Mutating an antibody Fv against a Methanomicrobiales protein adenylyltransferase

The target is a protein adenylyltransferase from Methanomicrobiales, or possibly one domain of it: MSTTSPSSLPIVLSELNSHIDKIRGTYGVTRLGVFGSVSRREDTLDSDIDILVDFPPEKGIYRKFIHLADELEEIFGRSVDLVTVK

The starting Fv, with VH and VL each numbered sequentially, is: VH: QVQLVQSGAEVKKPGSSVKVSCKASGYTPDLKYISWVRQAPGQGLEYLGIIIVSVGLTHYNEKFKGRVTITADKSTSTAYMELSSLRSEDTAVYYCARDNGYEGSPSGYNGVWGQGTMVTVSS VL: DVVMTQSPLSLPVTLGQPASISCRSSQSLVNGNGITLLYWFQQRPGQSPRRLIYKNSRRSSGVPDRFSGSGSGTDFTLKISRVEAEDVGVYYCMQDFHDPFTFGQGTKLEIK

In silico complex, binder last:
Amino acid sequence: MSTTSPSSLPIVLSELNSHIDKIRGTYGVTRLGVFGSVSRREDTLDSDIDILVDFPPEKGIYRKFIHLADELEEIFGRSVDLVTVK
Amino acid sequence: QVQLVQSGAEVKKPGSSVKVSCKASGYTPDLKYISWVRQAPGQGLEYLGIIIVSVGLTHYNEKFKGRVTITADKSTSTAYMELSSLRSEDTAVYYCARDNGYEGSPSGYNGVWGQGTMVTVSS
Amino acid sequence: DVVMTQSPLSLPVTLGQPASISCRSSQSLVNGNGITLLYWFQQRPGQSPRRLIYKNSRRSSGVPDRFSGSGSGTDFTLKISRVEAEDVGVYYCMQDFHDPFTFGQGTKLEIK
Repeated sequence: MSTTSPSSLPIVLSELNSHIDKIRGTYGVTRLGVFGSVSRREDTLDSDIDILVDFPPEKGIYRKFIHLADELEEIFGRSVDLVTVK
Repeated sequence: QVQLVQSGAEVKKPGSSVKVSCKASGYTPDLKYISWVRQAPGQGLEYLGIIIVSVGLTHYNEKFKGRVTITADKSTSTAYMELSSLRSEDTAVYYCARDNGYEGSPSGYNGVWGQGTMVTVSS
Repeated sequence: DVVMTQSPLSLPVTLGQPASISCRSSQSLVNGNGITLLYWFQQRPGQSPRRLIYKNSRRSSGVPDRFSGSGSGTDFTLKISRVEAEDVGVYYCMQDFHDPFTFGQGTKLEIK
């Protein structure tokens, strides 16, 4: 078996780009980006995908956070570590 | 694969506080999201609040008006719910529940539940 | 708060016969992506609740295929195609689209 795996970054970016308009419309996010090992092309297929998200100030952000994390996990077929800036 | 084990039953006087623990165990005992739900004897289920452990984001059902505090300790894989200013109507079984995440089955709210902790409030 | 109204509240059923439980929400549970955020839980006597159905129609792992969920917008149904003795318990619908998360009042399923 190869000791190197293909980077996930192109696949993750492609999936995000294909869903980004719906994600913005559904969750109201103002920024959404990839960081961590995937962004550095150091990830494996077992690695979490680290996603930074920014929500506008509003009630009920906890629901949107949970549902967005769940939707991203369905999109990528991998665990997502979703992080927000206050 | 993940199990949630809660602390034991408690008997409390009105006006006091109770703190219930919820420890994740198993192969990868990640807390993810921990919600708390209670059930008064012979009654239905009532949501208390949630903690998103990765970022420490909490939300509480406003019905409890600041009497509920939910915290977590990542190093021990344990979440806590504290209910203050106890009243007799707070007598209930208190459950913690965790989202399963993606691994093994589709993620979703309250996929794994603790065994429940009976809290009895009486004078 | 979004009110979740279950019917019937008590459901006696003969073994091997179908059962149907209704849940109505006071507001739509469909998000902007067309996902319905409606869940069904089963609580057997003396046990913790167990999730049966998530997102309206998806069966949780380990749930027999005799359980199915359906519905749209505000009207939802849990069906059991053939009731077995182990199905005795209380069934709750729940929504997590609106703040706060709310449960229906429960439907007690009993064997006649």

Every structure and effect described here comes from a computational model of the interface, not from measurement.

The first mutant, VH S54M in CDR-H2, is computed to be neutral. VH Ser54 only grazes target Phe65, Asp81 and Leu82, whereas the longer methionine rests against Asp81. A nonpolar side chain probably gains little from lying beside a carboxylate. The starting Fv remains the parent sequence, the best design so far, on which the next mutant is built.

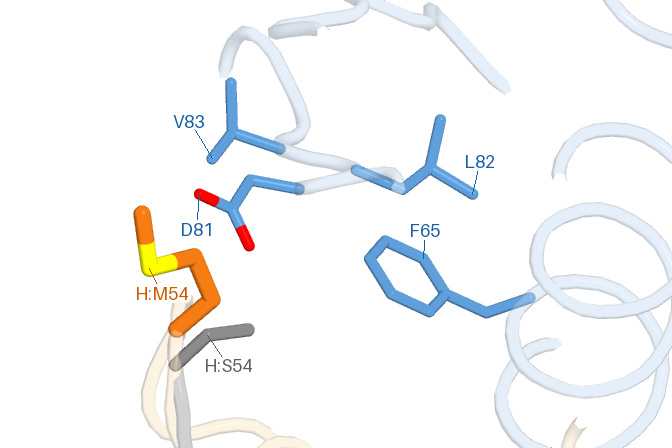
VH S54M near target Phe65, Asp81, Leu82 and Val83, with the old side chain in gray, the new one in orange and target residues in blue. In every panel, a dashed line is a polar contact in that particular model; the text follows the consensus of the predictions, so the two can differ.

Combining VH H59W in CDR-H2 with VL F97Y in CDR-L3 is predicted to impair binding. VH His59 both lies against target Tyr62 and hydrogen bonds to it, and tryptophan keeps only the packing. VL residue 97 bonds to target Arg63 through its backbone with either side chain. The lost hydrogen bond is a plausible cause, although the effects of the two mutations cannot be separated.

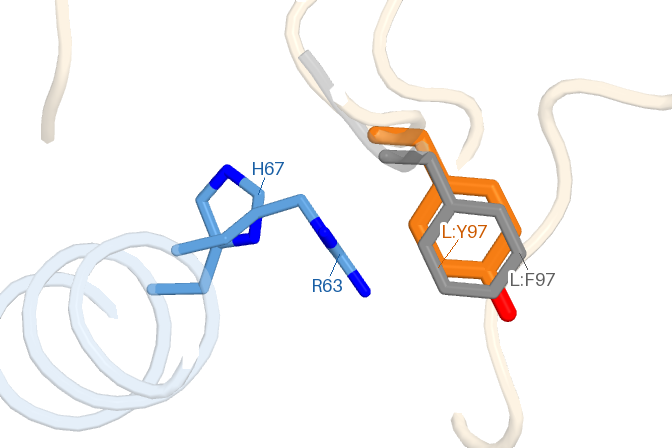
VL F97Y beside target Arg63 and His67.

VL D99E, in CDR-L3, underperforms in silico. In the parent sequence, VL Asp99 sits against target Tyr62 and forms a hydrogen bond with it. The mutant cannot be placed reliably on the target, so its contacts are unknown. Because glutamate keeps the charge and adds just one methylene group, the result suggests that side-chain length matters here.

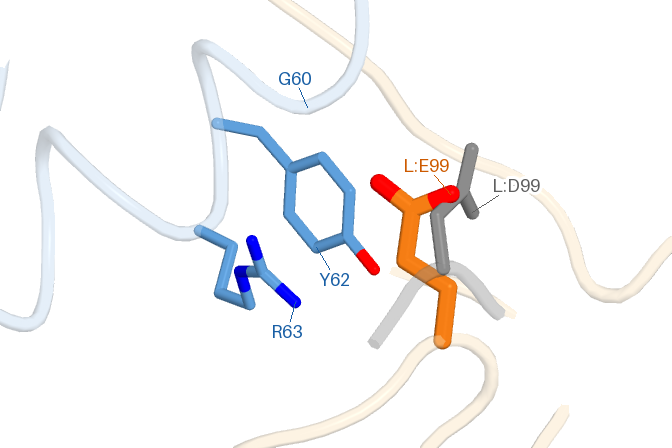
VL D99E with target Gly60, Tyr62 and Arg63.

In CDR-H3, VH G101Y leaves predicted binding about the same. The glycine makes only glancing contact with target Glu73, while the tyrosine forms a backbone hydrogen bond to target Asp70. VH Lys32 also gains a bond to the backbone of target Val80, and VH Pro106 meets target Arg78 and Ser79. These added contacts bring no evident benefit, and the mutation is not kept.

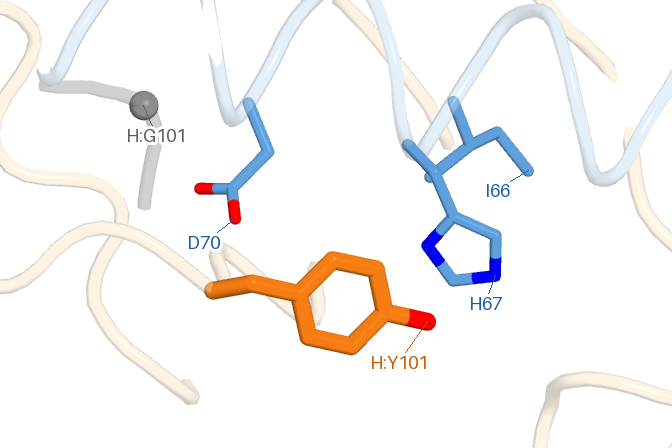
VH G101Y near target Ile66, His67 and Asp70, with the parent laid onto the mutant's pose.

The pairing of VH Y102Q in CDR-H3 with VL F97Y is computed to be unfavorable. VH Tyr102 normally lies across target Glu73, Gly77 and Arg78, where a helix gives way to a loop, and its backbone bonds to Glu73. Glutamine may cover this surface less well than a flat ring. However, the mutant's pose is uncertain, and VL F97Y could contribute to the loss.

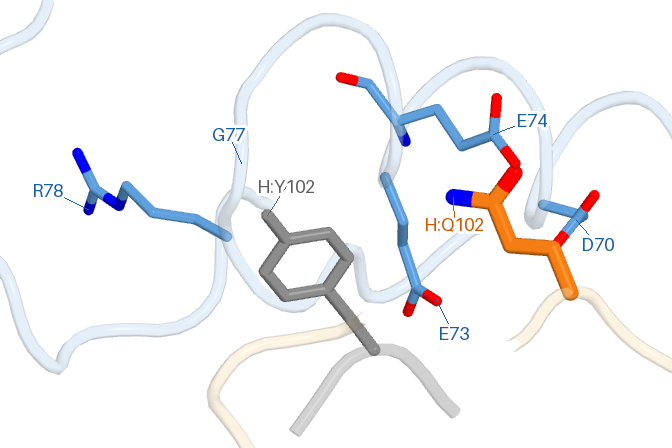
VH Y102Q laid onto the parent's pose, with target Asp70, Glu73, Glu74, Gly77 and Arg78.

VH Y109L, also in CDR-H3, outperforms the parent sequence in silico. Neither the tyrosine nor the leucine makes a consistent target contact at this stage, so the effect may be indirect, with the smaller side chain letting the loop settle differently. VH Pro106 now meets target Ile66 and His67, and VH Lys32 gains a salt bridge to target Asp48. Meanwhile, VH Tyr102 loses its packing against target Glu73, and VL Asn33 leaves target Thr26. The mutation is carried forward.

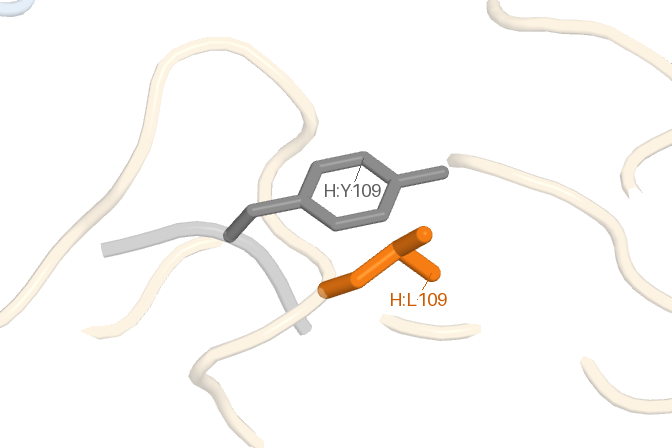
VH Y109L, with the parent laid onto the mutant's pose and no target residue near enough to draw.

The charge reversal VL K55E, in CDR-L2, is predicted to impair binding severely. VL Lys55 forms salt bridges with target Asp70 and Glu74, which lie one helical turn apart. No dependable pose emerges for the mutant, but glutamate would be expected to turn the attraction to this acidic patch into repulsion.

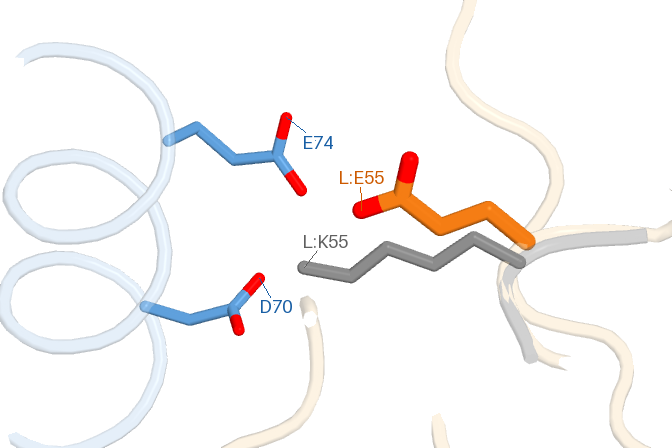
VL K55E laid onto the parent's pose, beside target Asp70 and Glu74.

VH I52Q, in CDR-H2, is computed to be strongly unfavorable. The isoleucine nestles against target Phe65 and Ile66, a hydrophobic part of the helix. The mutant's contacts cannot be assigned with confidence. A likely explanation is that the glutamine amide would have to shed water here without finding hydrogen-bond partners in return.

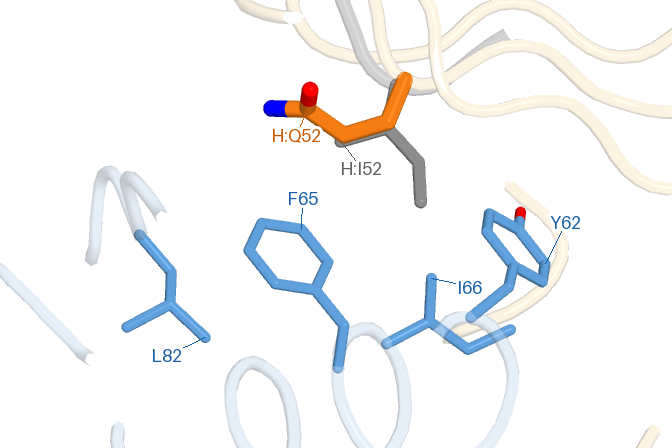
VH I52Q among target Tyr62, Phe65, Ile66 and Leu82.

Together, VH L31I in CDR-H1 and VH S105G in CDR-H3 are predicted to improve binding. VH residue 31 has no lasting target contact before or after, and VH residue 105 only brushes target Asp70 in both forms. The changes appear elsewhere: VH Lys32 switches its salt bridge from target Asp48 to Glu73, VH Tyr102 regains its packing against that glutamate, and VH Asp99 no longer holds a negative charge close to it. Better charge pairing may explain the gain, though neither mutation can be credited alone. Both enter the parent sequence.

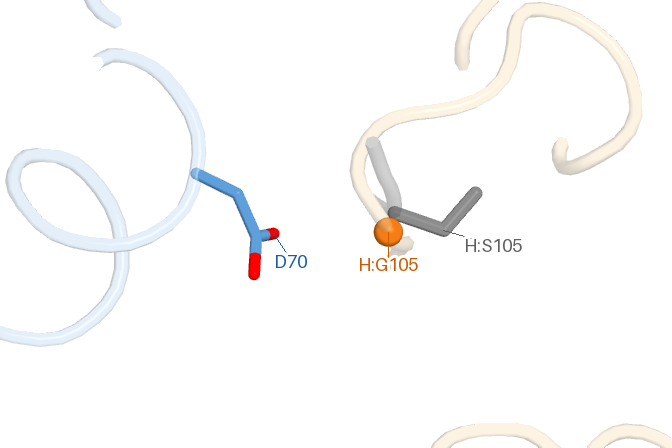
VH S105G beside target Asp70.

A mutant carrying VL G32E and VL L37E, both in CDR-L1, underperforms by a wide margin in silico. VL Gly32 lightly touches target Lys22, and its replacement leans on target Thr26. VL Leu37 skims target His67 and Asp70, and a glutamate there brings its charge close to that of Asp70. Repulsion is a reasonable explanation, although losing the glycine may also strain the loop.

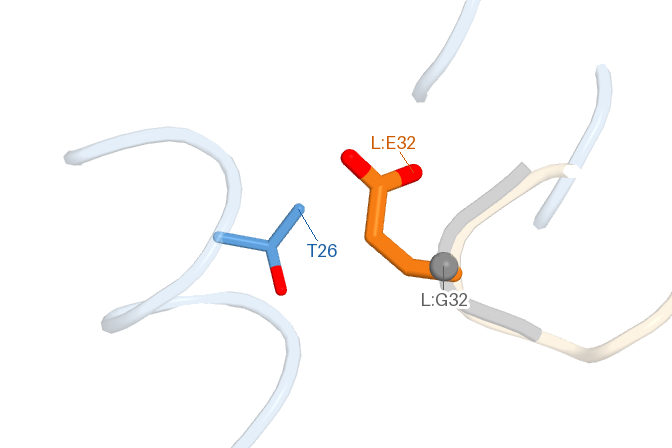
VL G32E next to target Thr26.

In the same loop, VL N33S performs on a par with the parent sequence in silico. Serine preserves the hydrogen bonds that asparagine makes to target Lys22 and Glu71, which suggests that either small polar side chain will serve. The parent sequence retains asparagine.

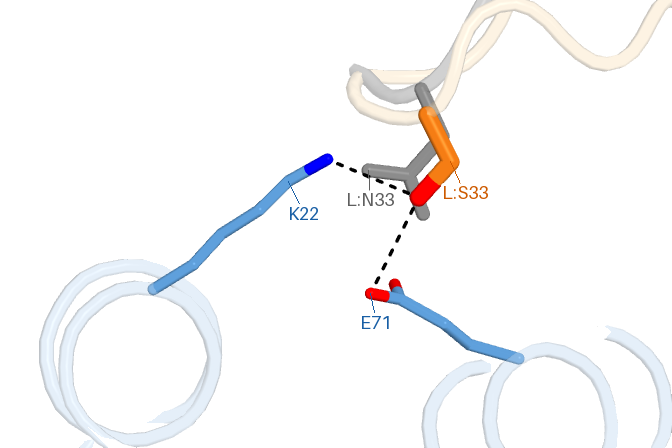
VL N33S with target Lys22 and Glu71.

Introducing VH V55R in CDR-H2 along with VL F97W in CDR-L3 is computed to be unfavorable. Arginine trades the valine's packing against target Phe65 and Thr84 for a hydrogen bond to Thr84, and neighboring VH Ser54 loses its bond to the backbone of target Leu82. VL Trp97 keeps the phenylalanine's contacts with target Arg63 and His67. This pattern hints that a compact nonpolar residue suits VH position 55, but a cost from the tryptophan cannot be excluded.

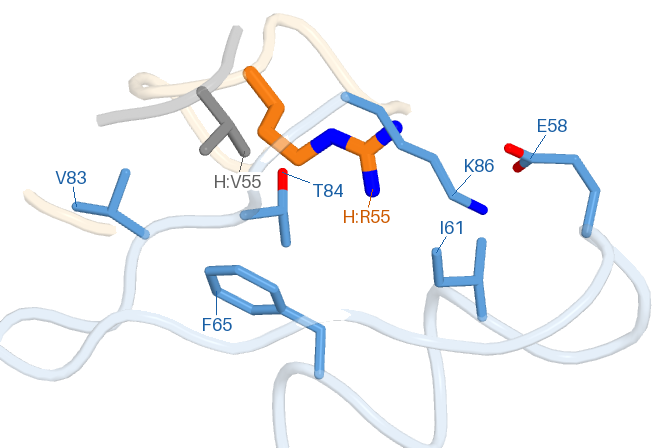
VH V55R with nearby target residues, including Phe65, Val83 and Thr84.

VL R58H, in CDR-L2, is predicted to impair binding. The arginine forms a salt bridge with target Glu74, whereas histidine makes no persistent contact. Being shorter and mostly uncharged at neutral pH, histidine probably lacks both the reach and the charge for this role. The bond from VH Ser54 to target Leu82 also disappears.

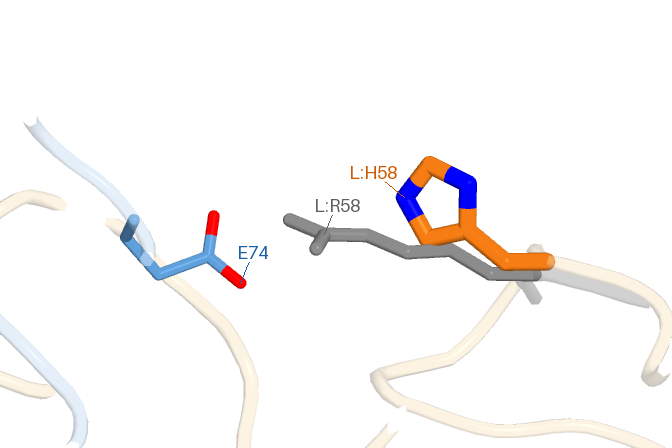
VL R58H beside target Glu74.

With VH G105Y in CDR-H3 and VL D96N in CDR-L3, the Fv underperforms markedly in silico. VH residue 105 still only grazes target Asp70, and VL residue 96 adds a faint contact with target Arg63 to its faint one with His67. Farther away, VH Lys32 swings from target Glu73 back to Asp48, VH Tyr102 parts from target Arg78, and VH Ser54 loses its bond to target Leu82. The loops appear to rearrange, and either mutation could be responsible.

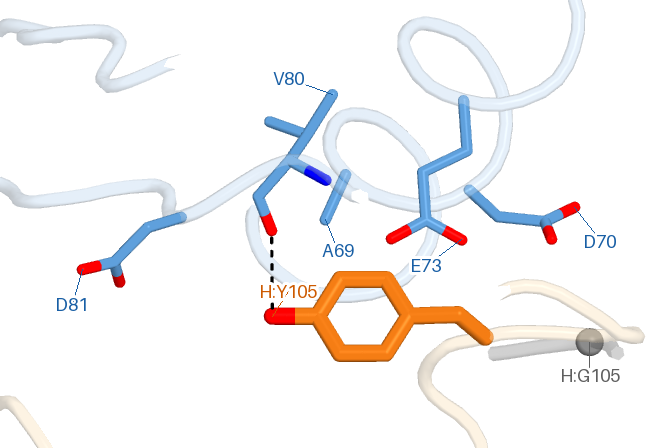
VH G105Y among target Ala69, Asp70, Glu73, Val80 and Asp81.

The single mutation VH G105A is computed to be highly unfavorable. Alanine, like glycine, hardly contacts target Asp70, so the local contacts do not explain the result. Elsewhere, VH Pro106 leaves target His67 and VH Ser54 loses its bond to target Leu82, although some packing is gained. So large a cost for one methyl group suggests that CDR-H3 needs a backbone conformation or tight fit that favors glycine. This would also agree with the double mutants involving serine and tyrosine at this position.

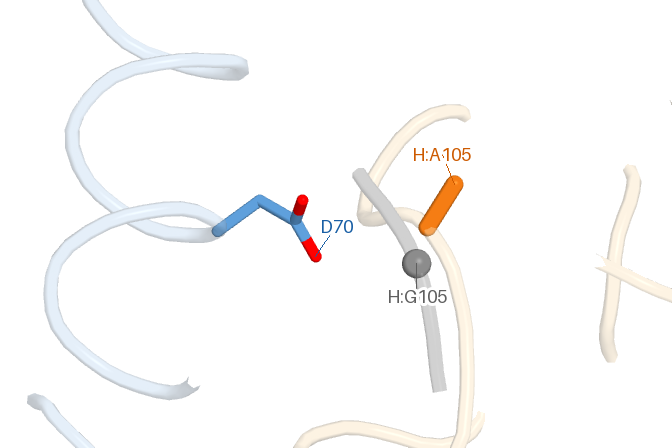
VH G105A next to target Asp70.

VH N110M, near the end of CDR-H3, is predicted to improve binding. Neither residue holds a stable contact with the target, so methionine may act by changing how the loop is supported within the Fv. VH Tyr33 gains packing against target Phe65, and VH Ile52 exchanges target Ile66 for Tyr62. Other packing is lost, however, and VH Asp30 approaches the like-charged target Asp81, so the contacts give no simple explanation. The mutation joins the parent sequence.

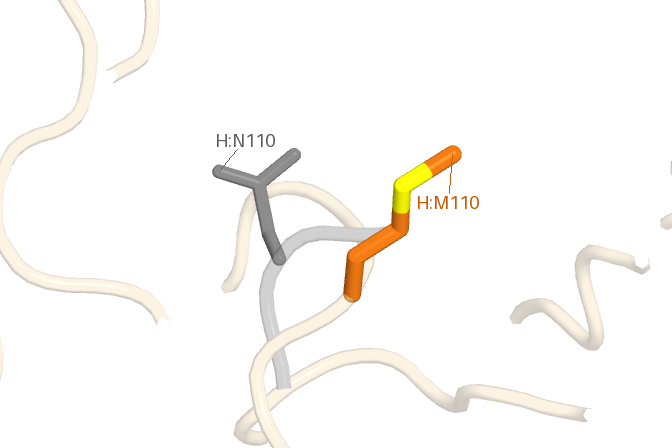
VH N110M, with the parent superimposed on the mutant's pose and no target residue close enough to show.

The reversion VH L109Y underperforms in silico. In the current parent sequence, VH Leu109 rests against target Ile66, and tyrosine does the same. VH Ile52 regains target Ile66 and VL Asp96 gains a hydrogen bond to target His67, but packing is lost between VH Tyr33 and target Phe65 and between VL Asn33 and target Glu71. Leucine is thus preferred in both backgrounds, perhaps because it fits the loop better than the bulkier ring, and it is retained.

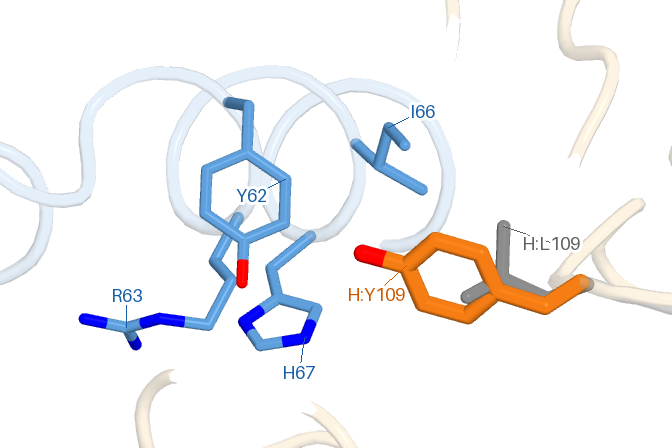
VH L109Y with target Tyr62, Arg63, Ile66 and His67.

The best design overall carries VH L31I, S105G, Y109L and N110M with an unchanged VL, and it far outperforms the starting Fv in silico: VH: QVQLVQSGAEVKKPGSSVKVSCKASGYTPDIKYISWVRQAPGQGLEYLGIIIVSVGLTHYNEKFKGRVTITADKSTSTAYMELSSLRSEDTAVYYCARDNGYEGGPSGLMGVWGQGTMVTVSS VL: DVVMTQSPLSLPVTLGQPASISCRSSQSLVNGNGITLLYWFQQRPGQSPRRLIYKNSRRSSGVPDRFSGSGSGTDFTLKISRVEAEDVGVYYCMQDFHDPFTFGQGTKLEIK

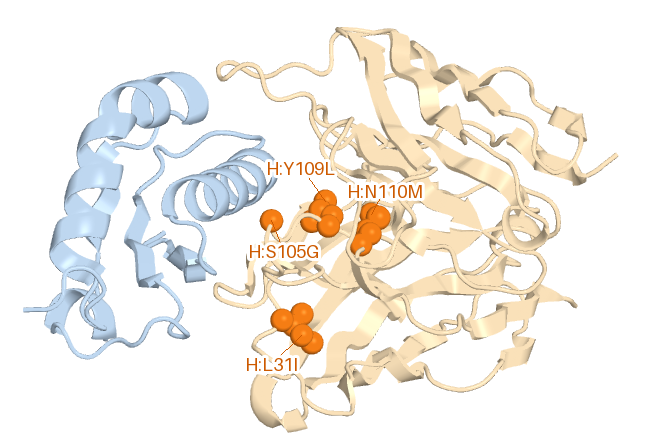
The whole final complex, with the target in pale blue, the binder in pale orange and the side chains that differ from the start as orange spheres.

The final interface is modeled with confidence, and it centers on a target helix that is largely hydrophobic at one end and acidic at the other. Around target Tyr62, Phe65 and Ile66, the predictions favor aliphatic and aromatic side chains, supplied by VH Tyr33, Ile50, Ile52, Leu57 and Leu109 and by VL Phe101. VH His59 and the short VL Asp99 add hydrogen bonds to target Tyr62, while the backbone of CDR-L3 bonds to target Arg63 and His67. At the acidic end, the predictions favor long, positively charged side chains: VL Lys55 for target Asp70, VL Arg58 for target Glu74 and VH Lys32 for target Glu73.

At the margins, the favored design lays the ring of VH Tyr102 over the target loop from Gly77 to Ser79, sets the compact VH Val55 against target Val83 and Thr84, and keeps a small polar residue at VL position 33. CDR-H3 fares best with VH Gly105, Leu109 and Met110, probably because they shape a loop whose backbone bonds to target Asp70 and Glu73. The predictions argue against acidic residues facing the acidic patch, a polar replacement for VH Ile52, a longer side chain at VL position 99, and even a methyl group at VH position 105.